Interviewer: The target is a TNT domain-containing protein from Eubacteriales, possibly just one domain of it: MPAGTIIDRYGSQWGKYTSPAGVPYEQRALPYIENPNAYHKYEVLKPIDNVTISEIAPAFEQVGGGIQYELPNNIKKLKELDYIKEIK

The starting minibinder is: MTLDEFKEAFDAFMTAFDTFFDGGAFSNPEARRRLARKAEELRRALESVQFHEYRENPAAVERMRLSLETLIQRLRDGTIDPDYSLDFQV

Structure prediction before any mutation:
């Protein structure tokens, strides 16, 4: 994942599942109710290796079809190592 | 249970999960037991949730179930740490 990539997530810094910024909520097939206060956006500051890219299958009565980025570590760890920073 | 009720239970579990991790409670046996009970409750809720006739994803349900079992085991045996992450779409 190259530096300058913009990713987002609905969830805490203890998770590792993200999407390209702006993927609609229903395309993420998440098992909980959409909470705007849980939304976070990040910029990649230096290249991240071992990112798994997949298309999200339908689940939990959500349509899926969005792109998922599974990061090699949780958000907190990647921020501590200066791989990402939170943006507005 | 309905999917809406399950999603509420999931939100309650995630609040407890994040509180445990934010508090750094990894070496606290009572805190680990409390989170394990919440994870066990969610695992049971997952077994009883009812979906509409489509968009059920058995693989997603199974992955969540296995991830909750792993979490419960690590809480009970004290191997939970700050690098742990749930291994399903969350």
């Amino acid at each position: 994942m190259p530096a300058g990539t913009i990713i987002d997530r609905y969830g805490s810094q203890w998770g590792k599942y993200t999407s390209p910024a702006g993927v609609p909520y229903e395309q993420r097939a998440l098992p909980y109710i959409e909470n705007p206060n849980a939304y976070h956006k990040y910029e990649v500051l230096k290249p991240i290796d071992n990112v798994t890219i997949s298309e999200i299958a339908p689940a939990f009565e959500q349509v899926g079809g969005g792109i998922q980025y599974e990061l090699p570590n949780n958000i907190k760890k990647l921020k501590e190592l200066d791989y990402i920073k939170e943006i507005k | 249970m309905t999917l809406d009720e399950f999603k509420e239970a999931f939100d309650a579990f995630m609040t407890a999960f994040d509180t445990f991790f934010d508090g750094g409670a990894f070496s606290n046996p009572e805190a680990r037991r409390r989170l394990a009970r919440k994870a066990e409750e969610l695992r049971r809720a997952l077994e009883s949730v009812q979906f509409h006739e489509y968009r059920e994803n058995p693989a997603a349900v199974e992955r969540m179930r296995l991830s909750l079992e792993t979490l419960i085991q690590r809480l009970r045996d004290g191997t939970i740490d700050p690098d742990y992450s749930l291994d399903f779409q969350v």

Designer: Structures and outcomes alike are computed, with each effect judged by a prediction model's interface score and nothing measured in a lab.

Interviewer: What happens with the binder's leucine 3 to threonine, leucine 86 to glutamine and valine 90 to alanine?

Designer: The modelled interface deteriorates. Gln86 adds hydrogen bonds, but the smaller Thr3 gives up the target's Phe60, and Ala90 loses its hold on the target's Arg9 and Tyr32. The starting design stays as the template.

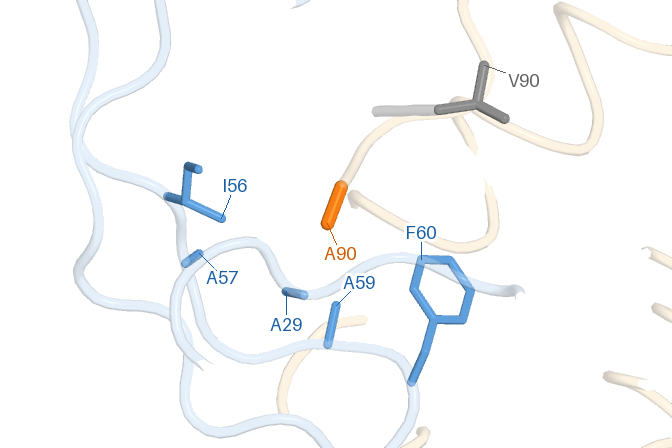
Valine 90 to alanine near target Ile56 and Phe60, the old binder overlaid on the new pose, with the old side chain gray, the new orange and the target blue. Dashes in these pictures mark polar contacts in a single prediction; a bond that most other predictions lack is treated as absent in the text.

Interviewer: And aspartate 22 to isoleucine, serine 85 to tyrosine and phenylalanine 88 to tyrosine?

Designer: That variant is far inferior by the score. Positions 22 and 85 both lose hydrogen bonds to the target's Trp14, which nonpolar packing apparently cannot replace.

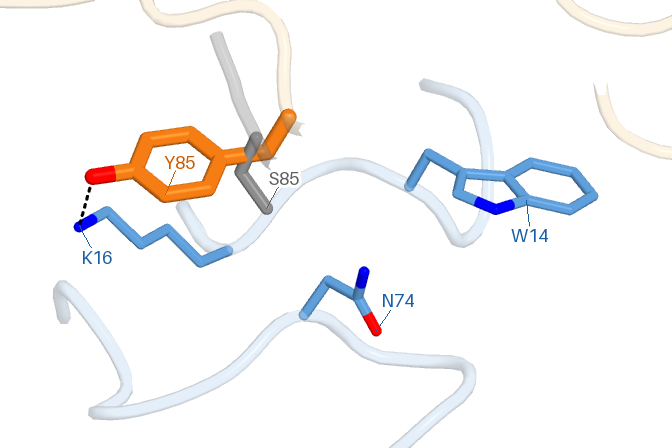
Serine 85 to tyrosine, with target Trp14, Lys16 and Asn74.

Interviewer: Leucine 3 to phenylalanine, with phenylalanines 10 and 88 to tyrosine?

Designer: The modelled interface deteriorates sharply. The binder cannot be placed with confidence, so there are no reliable contacts to explain why.

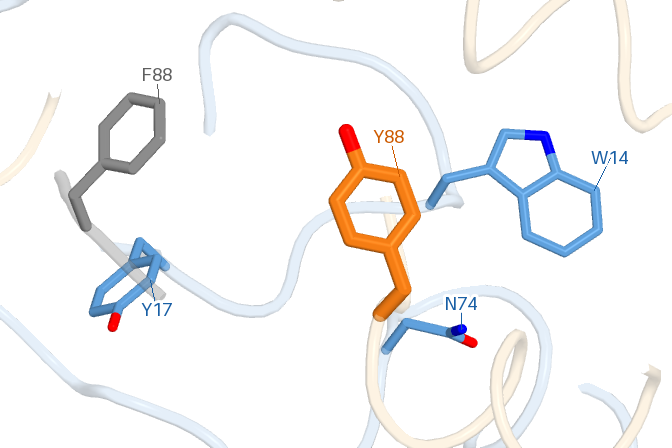
Phenylalanine 88 to tyrosine, overlaid on the earlier pose, with target Trp14, Tyr17 and Asn74.

Interviewer: What about serine 85 to glutamine, aspartate 87 to phenylalanine and valine 90 to tyrosine?

Designer: It is inferior by the score. Tyr90 adds hydrogen bonds, but the uncharged Phe87 cannot keep aspartate's salt bridge to the target's Lys16 or its hydrogen bond to Tyr17.

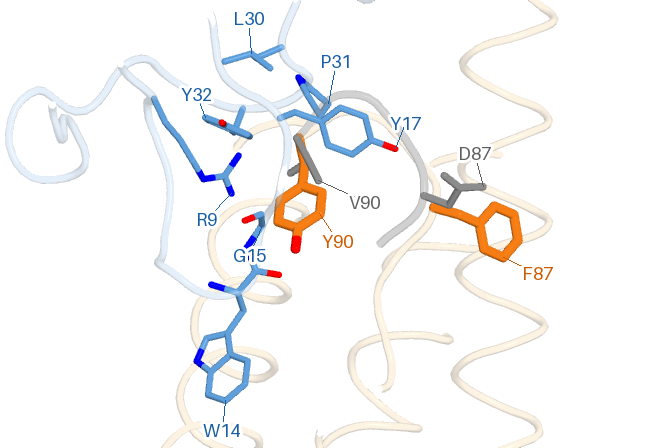
Valine 90 to tyrosine and aspartate 87 to phenylalanine, with target Arg9, Trp14 and Tyr17.

Interviewer: Arginine 63 to threonine, leucine 86 to isoleucine and aspartate 87 to leucine?

Designer: The modelled interface deteriorates. Ile86 pairs with the backbone of the target's Trp14, but the salt bridge disappears again, along with both hydrogen bonds to the target's Tyr17. This patch seems to prefer polar partners.

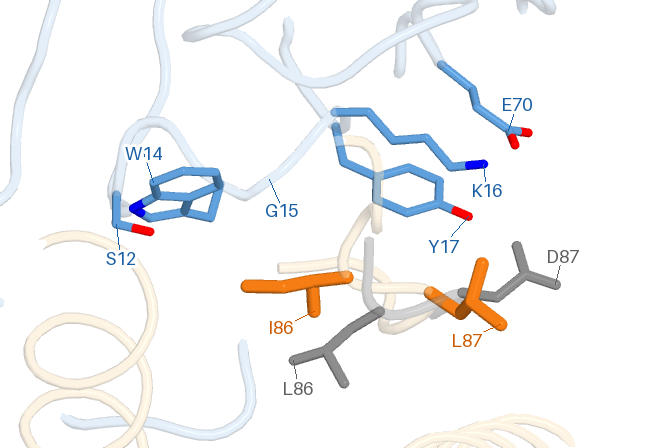
Leucine 86 to isoleucine and aspartate 87 to leucine, with target Trp14, Lys16 and Tyr17.

Interviewer: How do lysine 7 to proline, arginine 63 to glutamine and serine 85 to tryptophan fare?

Designer: By the score, they are far inferior. Pro7 lets go of the target's Pro31 and, lacking a backbone NH, may disturb the first helix. Positions 63 and 85 also lose their hydrogen bonds.

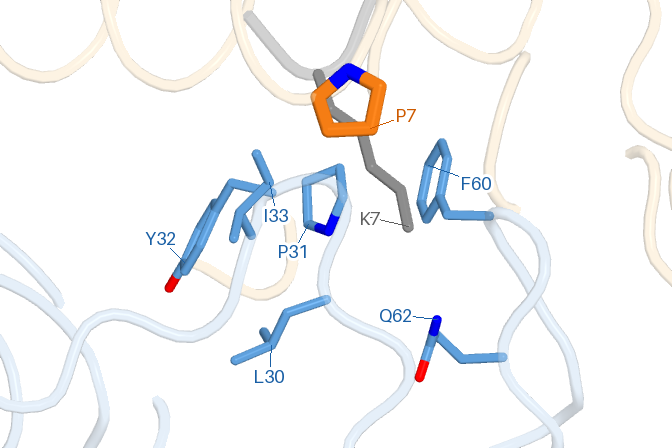
Lysine 7 to proline, with target Pro31, Tyr32 and Ile33.

Interviewer: Glutamate 8 to leucine, phenylalanine 10 to valine and proline 82 to serine?

Designer: The modelled interface improves, and this becomes the template. Leu8 rests against the target's Ile33, a hydrophobic match that glutamate only grazed. The smaller Val10 still meets the target's Pro31 and Tyr32, while the binder's tail gains backbone bonds from Tyr84 and Leu86. No substitution can be credited alone.

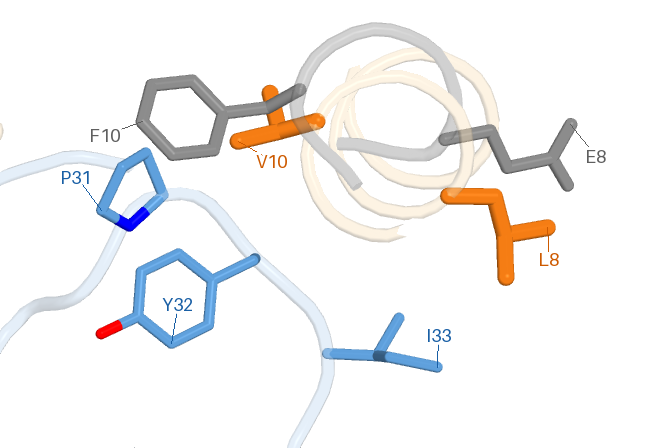
Phenylalanine 10 to valine and glutamate 8 to leucine, with target Pro31, Tyr32 and Ile33.

Interviewer: Next, alanine 60 to proline, valine 61 to alanine and valine 90 to glutamine?

Designer: The variant is level by the score, so the template stands. Gln90 gains a hydrogen bond to the target's Gln68, perhaps offset by those that the binder's His52 and Asn57 lose.

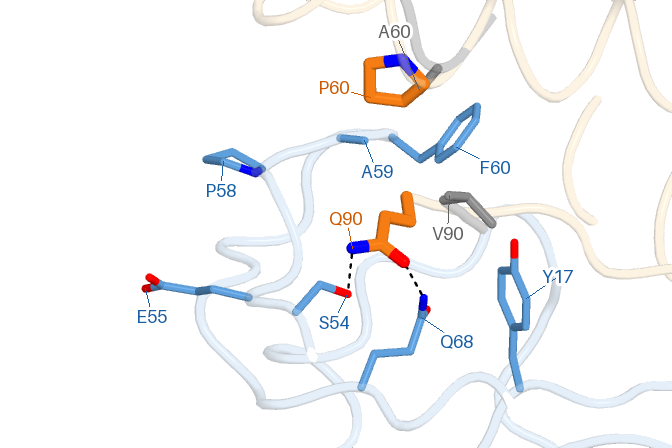
Valine 90 to glutamine and alanine 60 to proline, with target Ala59, Phe60 and Gln68.

Interviewer: Lysine 7 to arginine, phenylalanine 21 to histidine and phenylalanine 51 to glutamine?

Designer: The modelled interface deteriorates greatly. Arg7 bonds to more of the target's backbone, but Gln51 leaves the target's Phe60, and the more polar His21 sits against Trp14, which the binder's Phe17 no longer reaches. Lost aromatic packing may outweigh the new bonds.

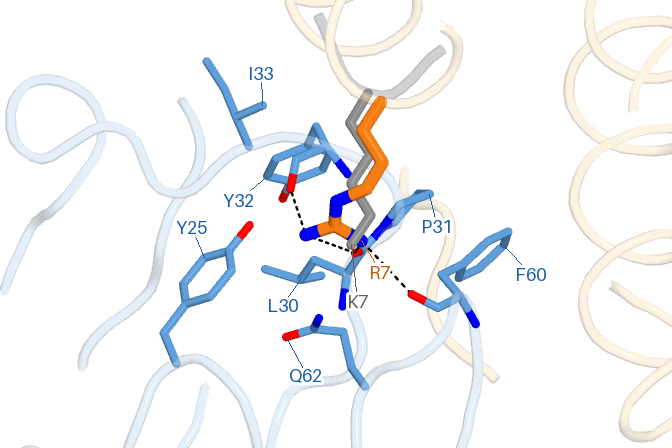
Lysine 7 to arginine, with target Leu30, Tyr32 and Phe60.

Interviewer: And arginine 63 to lysine, methionine 64 to valine and glutamine 89 to histidine?

Designer: This variant is superior by the score and takes over as template. Glutamine touched only the target's Gln68, whereas the His89 ring also lies against Tyr17 and Leu30, plausibly a fuller fit. Val64 keeps methionine's contacts with the target's Pro31 and Phe60, and position 63 has no lasting contact before or after. The binder's Met14 and Phe88 also reach the target's Tyr32.

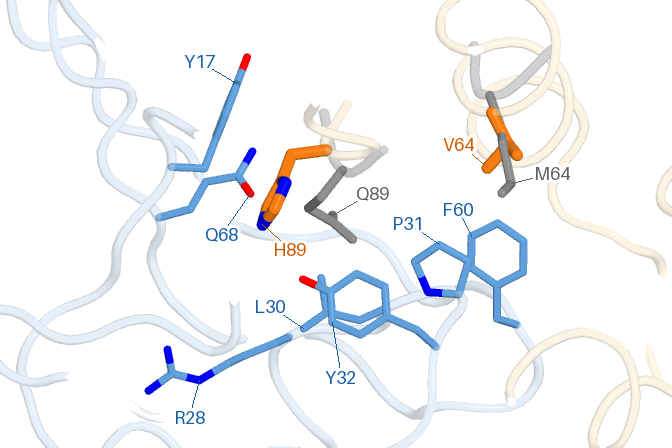
Glutamine 89 to histidine and methionine 64 to valine, with target Tyr17, Leu30, Phe60 and Gln68.

Interviewer: Aspartate 11 to isoleucine, phenylalanine 21 to methionine and serine 82 to aspartate?

Designer: The modelled interface holds steady, and the template is kept. Ile11 trades a hydrogen bond to the target's Asn35 for packing on Tyr32. Met21 still covers the target's Trp14, suggesting a ring is optional there.

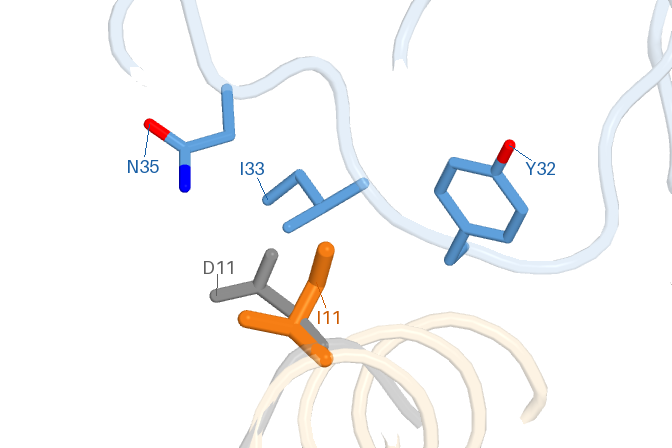
Aspartate 11 to isoleucine, with target Tyr32, Ile33 and Asn35.

Interviewer: Alanine 60 to glutamine, aspartate 83 to glutamate and tyrosine 84 to phenylalanine?

Designer: It comes out inferior by the score. All three keep their contacts, including position 83's salt bridge to the target's Lys77, so the cause is unclear, although the binder's Met14 and Asp18 lose some packing.

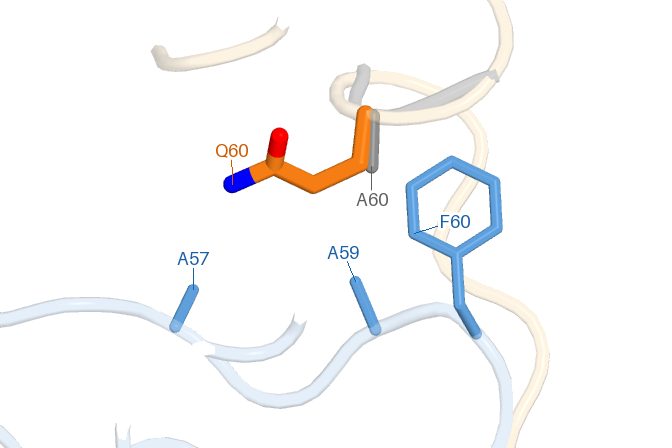
Alanine 60 to glutamine, with target Ala57, Ala59 and Phe60.

Interviewer: What of aspartate 11 to glycine, phenylalanine 51 to tryptophan and histidine 89 to leucine?

Designer: The modelled interface deteriorates. Trp51 meets the target's Phe60, but Gly11 has no side chain to reach Ile33 or Asn35. Leu89 shifts to the target's Tyr32, abandoning histidine's three partners.

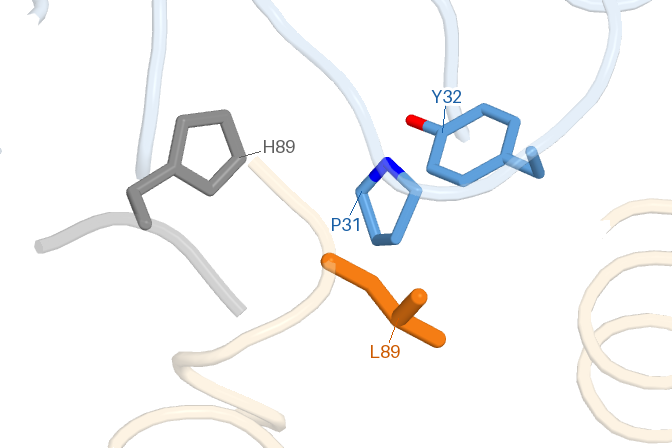
Histidine 89 to leucine, the old binder overlaid on the new pose, with target Pro31 and Tyr32.

Interviewer: Methionine 14 to valine, aspartate 22 to tryptophan and asparagine 57 to isoleucine?

Designer: By the score, that is inferior. The shorter Val14 misses the target's Tyr32. Trp22 replaces a hydrogen bond to the target's Trp14 with packing, and Ile57 lacks the amide that bonded to the backbone of Pro58.

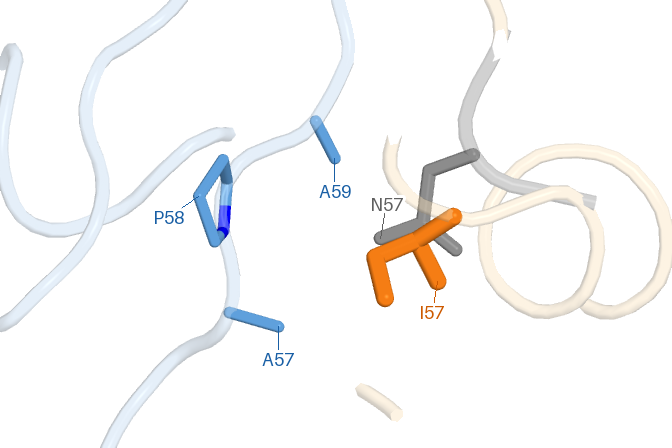
Asparagine 57 to isoleucine, with target Ala57, Pro58 and Ala59.

Interviewer: Leucine 3 to tyrosine, lysine 7 to asparagine and leucine 8 to valine?

Designer: The modelled interface deteriorates markedly. Tyr3 and Asn7 each bond to the target's backbone, but Asn7 loses lysine's packing along the target's Pro31 and Tyr32, and Val8 hardly reaches Ile33. Side-chain length probably matters here.

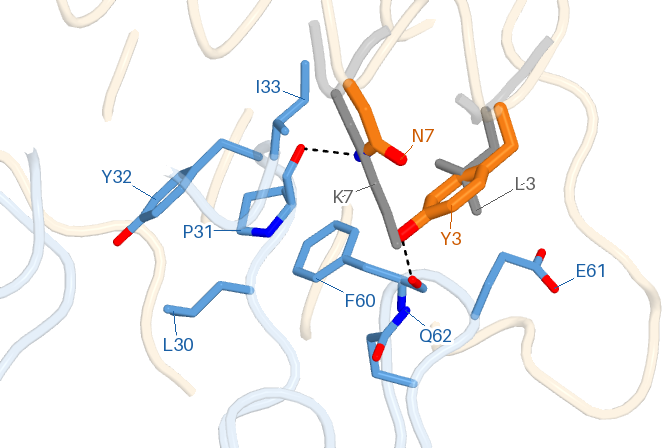
Lysine 7 to asparagine and leucine 3 to tyrosine, with target Pro31, Tyr32 and Phe60.

Interviewer: Aspartate 22 to asparagine, alanine 60 to arginine and aspartate 87 to glutamate?

Designer: The variant is far inferior by the score. Asn22 and Arg60 add hydrogen bonds. However, the template's Asp87 now pairs with the target's Arg9, and the longer Glu87 switches to Lys16. The binder's Leu86 loses its backbone bond to the target's Trp14, so keeping the charge may not keep the tail seated.

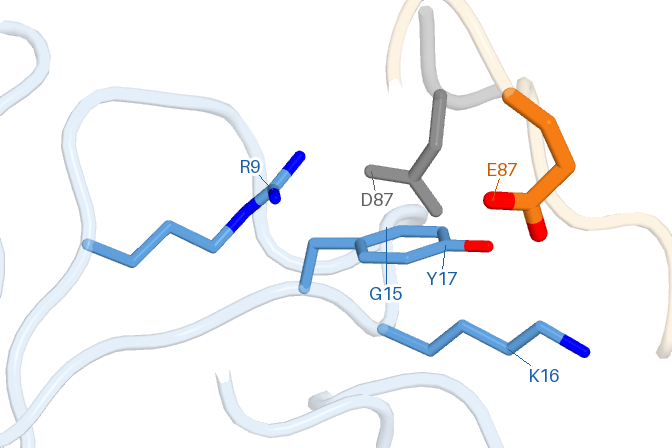
Aspartate 87 to glutamate, with target Arg9, Lys16 and Tyr17.

Interviewer: Valine 10 to isoleucine, aspartate 18 to isoleucine and phenylalanine 51 to tyrosine?

Designer: The modelled interface deteriorates steeply. Ile10 adds contact with the target's Pro31, but Ile18 cannot hydrogen-bond to Ser12, and Tyr51 has no stable partner. The binder's Asp11 and His52 lose hydrogen bonds too, a plausible further cost.

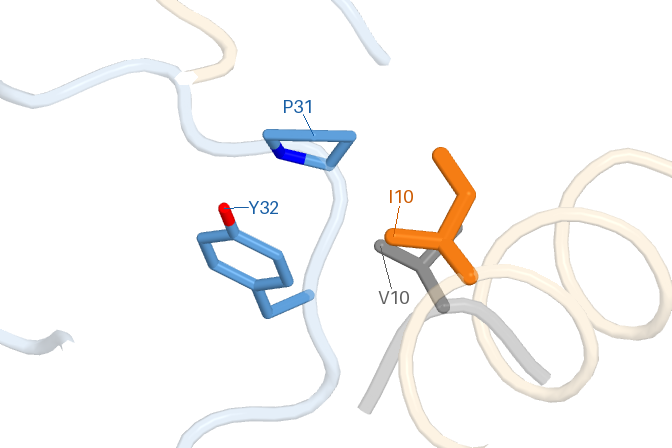
Valine 10 to isoleucine, with target Pro31 and Tyr32.

Interviewer: Which design is best overall?

Designer: The template carrying Leu8, Val10, Ser82, Lys63, Val64 and His89. It is far superior to the start by the score, with a confidently predicted interface: MTLDEFKLAVDAFMTAFDTFFDGGAFSNPEARRRLARKAEELRRALESVQFHEYRENPAAVEKVRLSLETLIQRLRDGTIDSDYSLDFHV

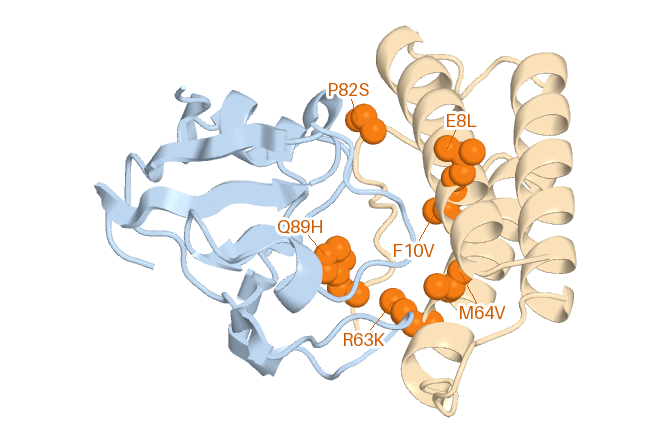
The final complex, with the target pale blue, the binder pale orange and the substituted side chains as orange spheres.

Interviewer: What does this target want from a binder?

Designer: The predictions favor hydrophobic cover for the target's Pro31, Tyr32, Ile33 and Phe60, supplied by Leu3, Leu8, Met14, the long chain of Lys7 and compact valines at 10 and 64. The target's Trp14 suits a sizeable nonpolar neighbor at 21.

They also favor polar partners: Asp18 for the target's Ser12, Asp22 for Trp14, Asn57 for Pro58's backbone and Asp87 for Arg9. The binder's tail does best keeping its backbone bonds to the target's Trp14 and Asn74, with His89 against Tyr17, Leu30 and Gln68.

Since substitutions come in groups, the cautions are inferences: avoid making those polar positions hydrophobic, shortening residues 7, 8 or 14, adding bulk at 85, or gaining hydrogen bonds at the expense of existing packing.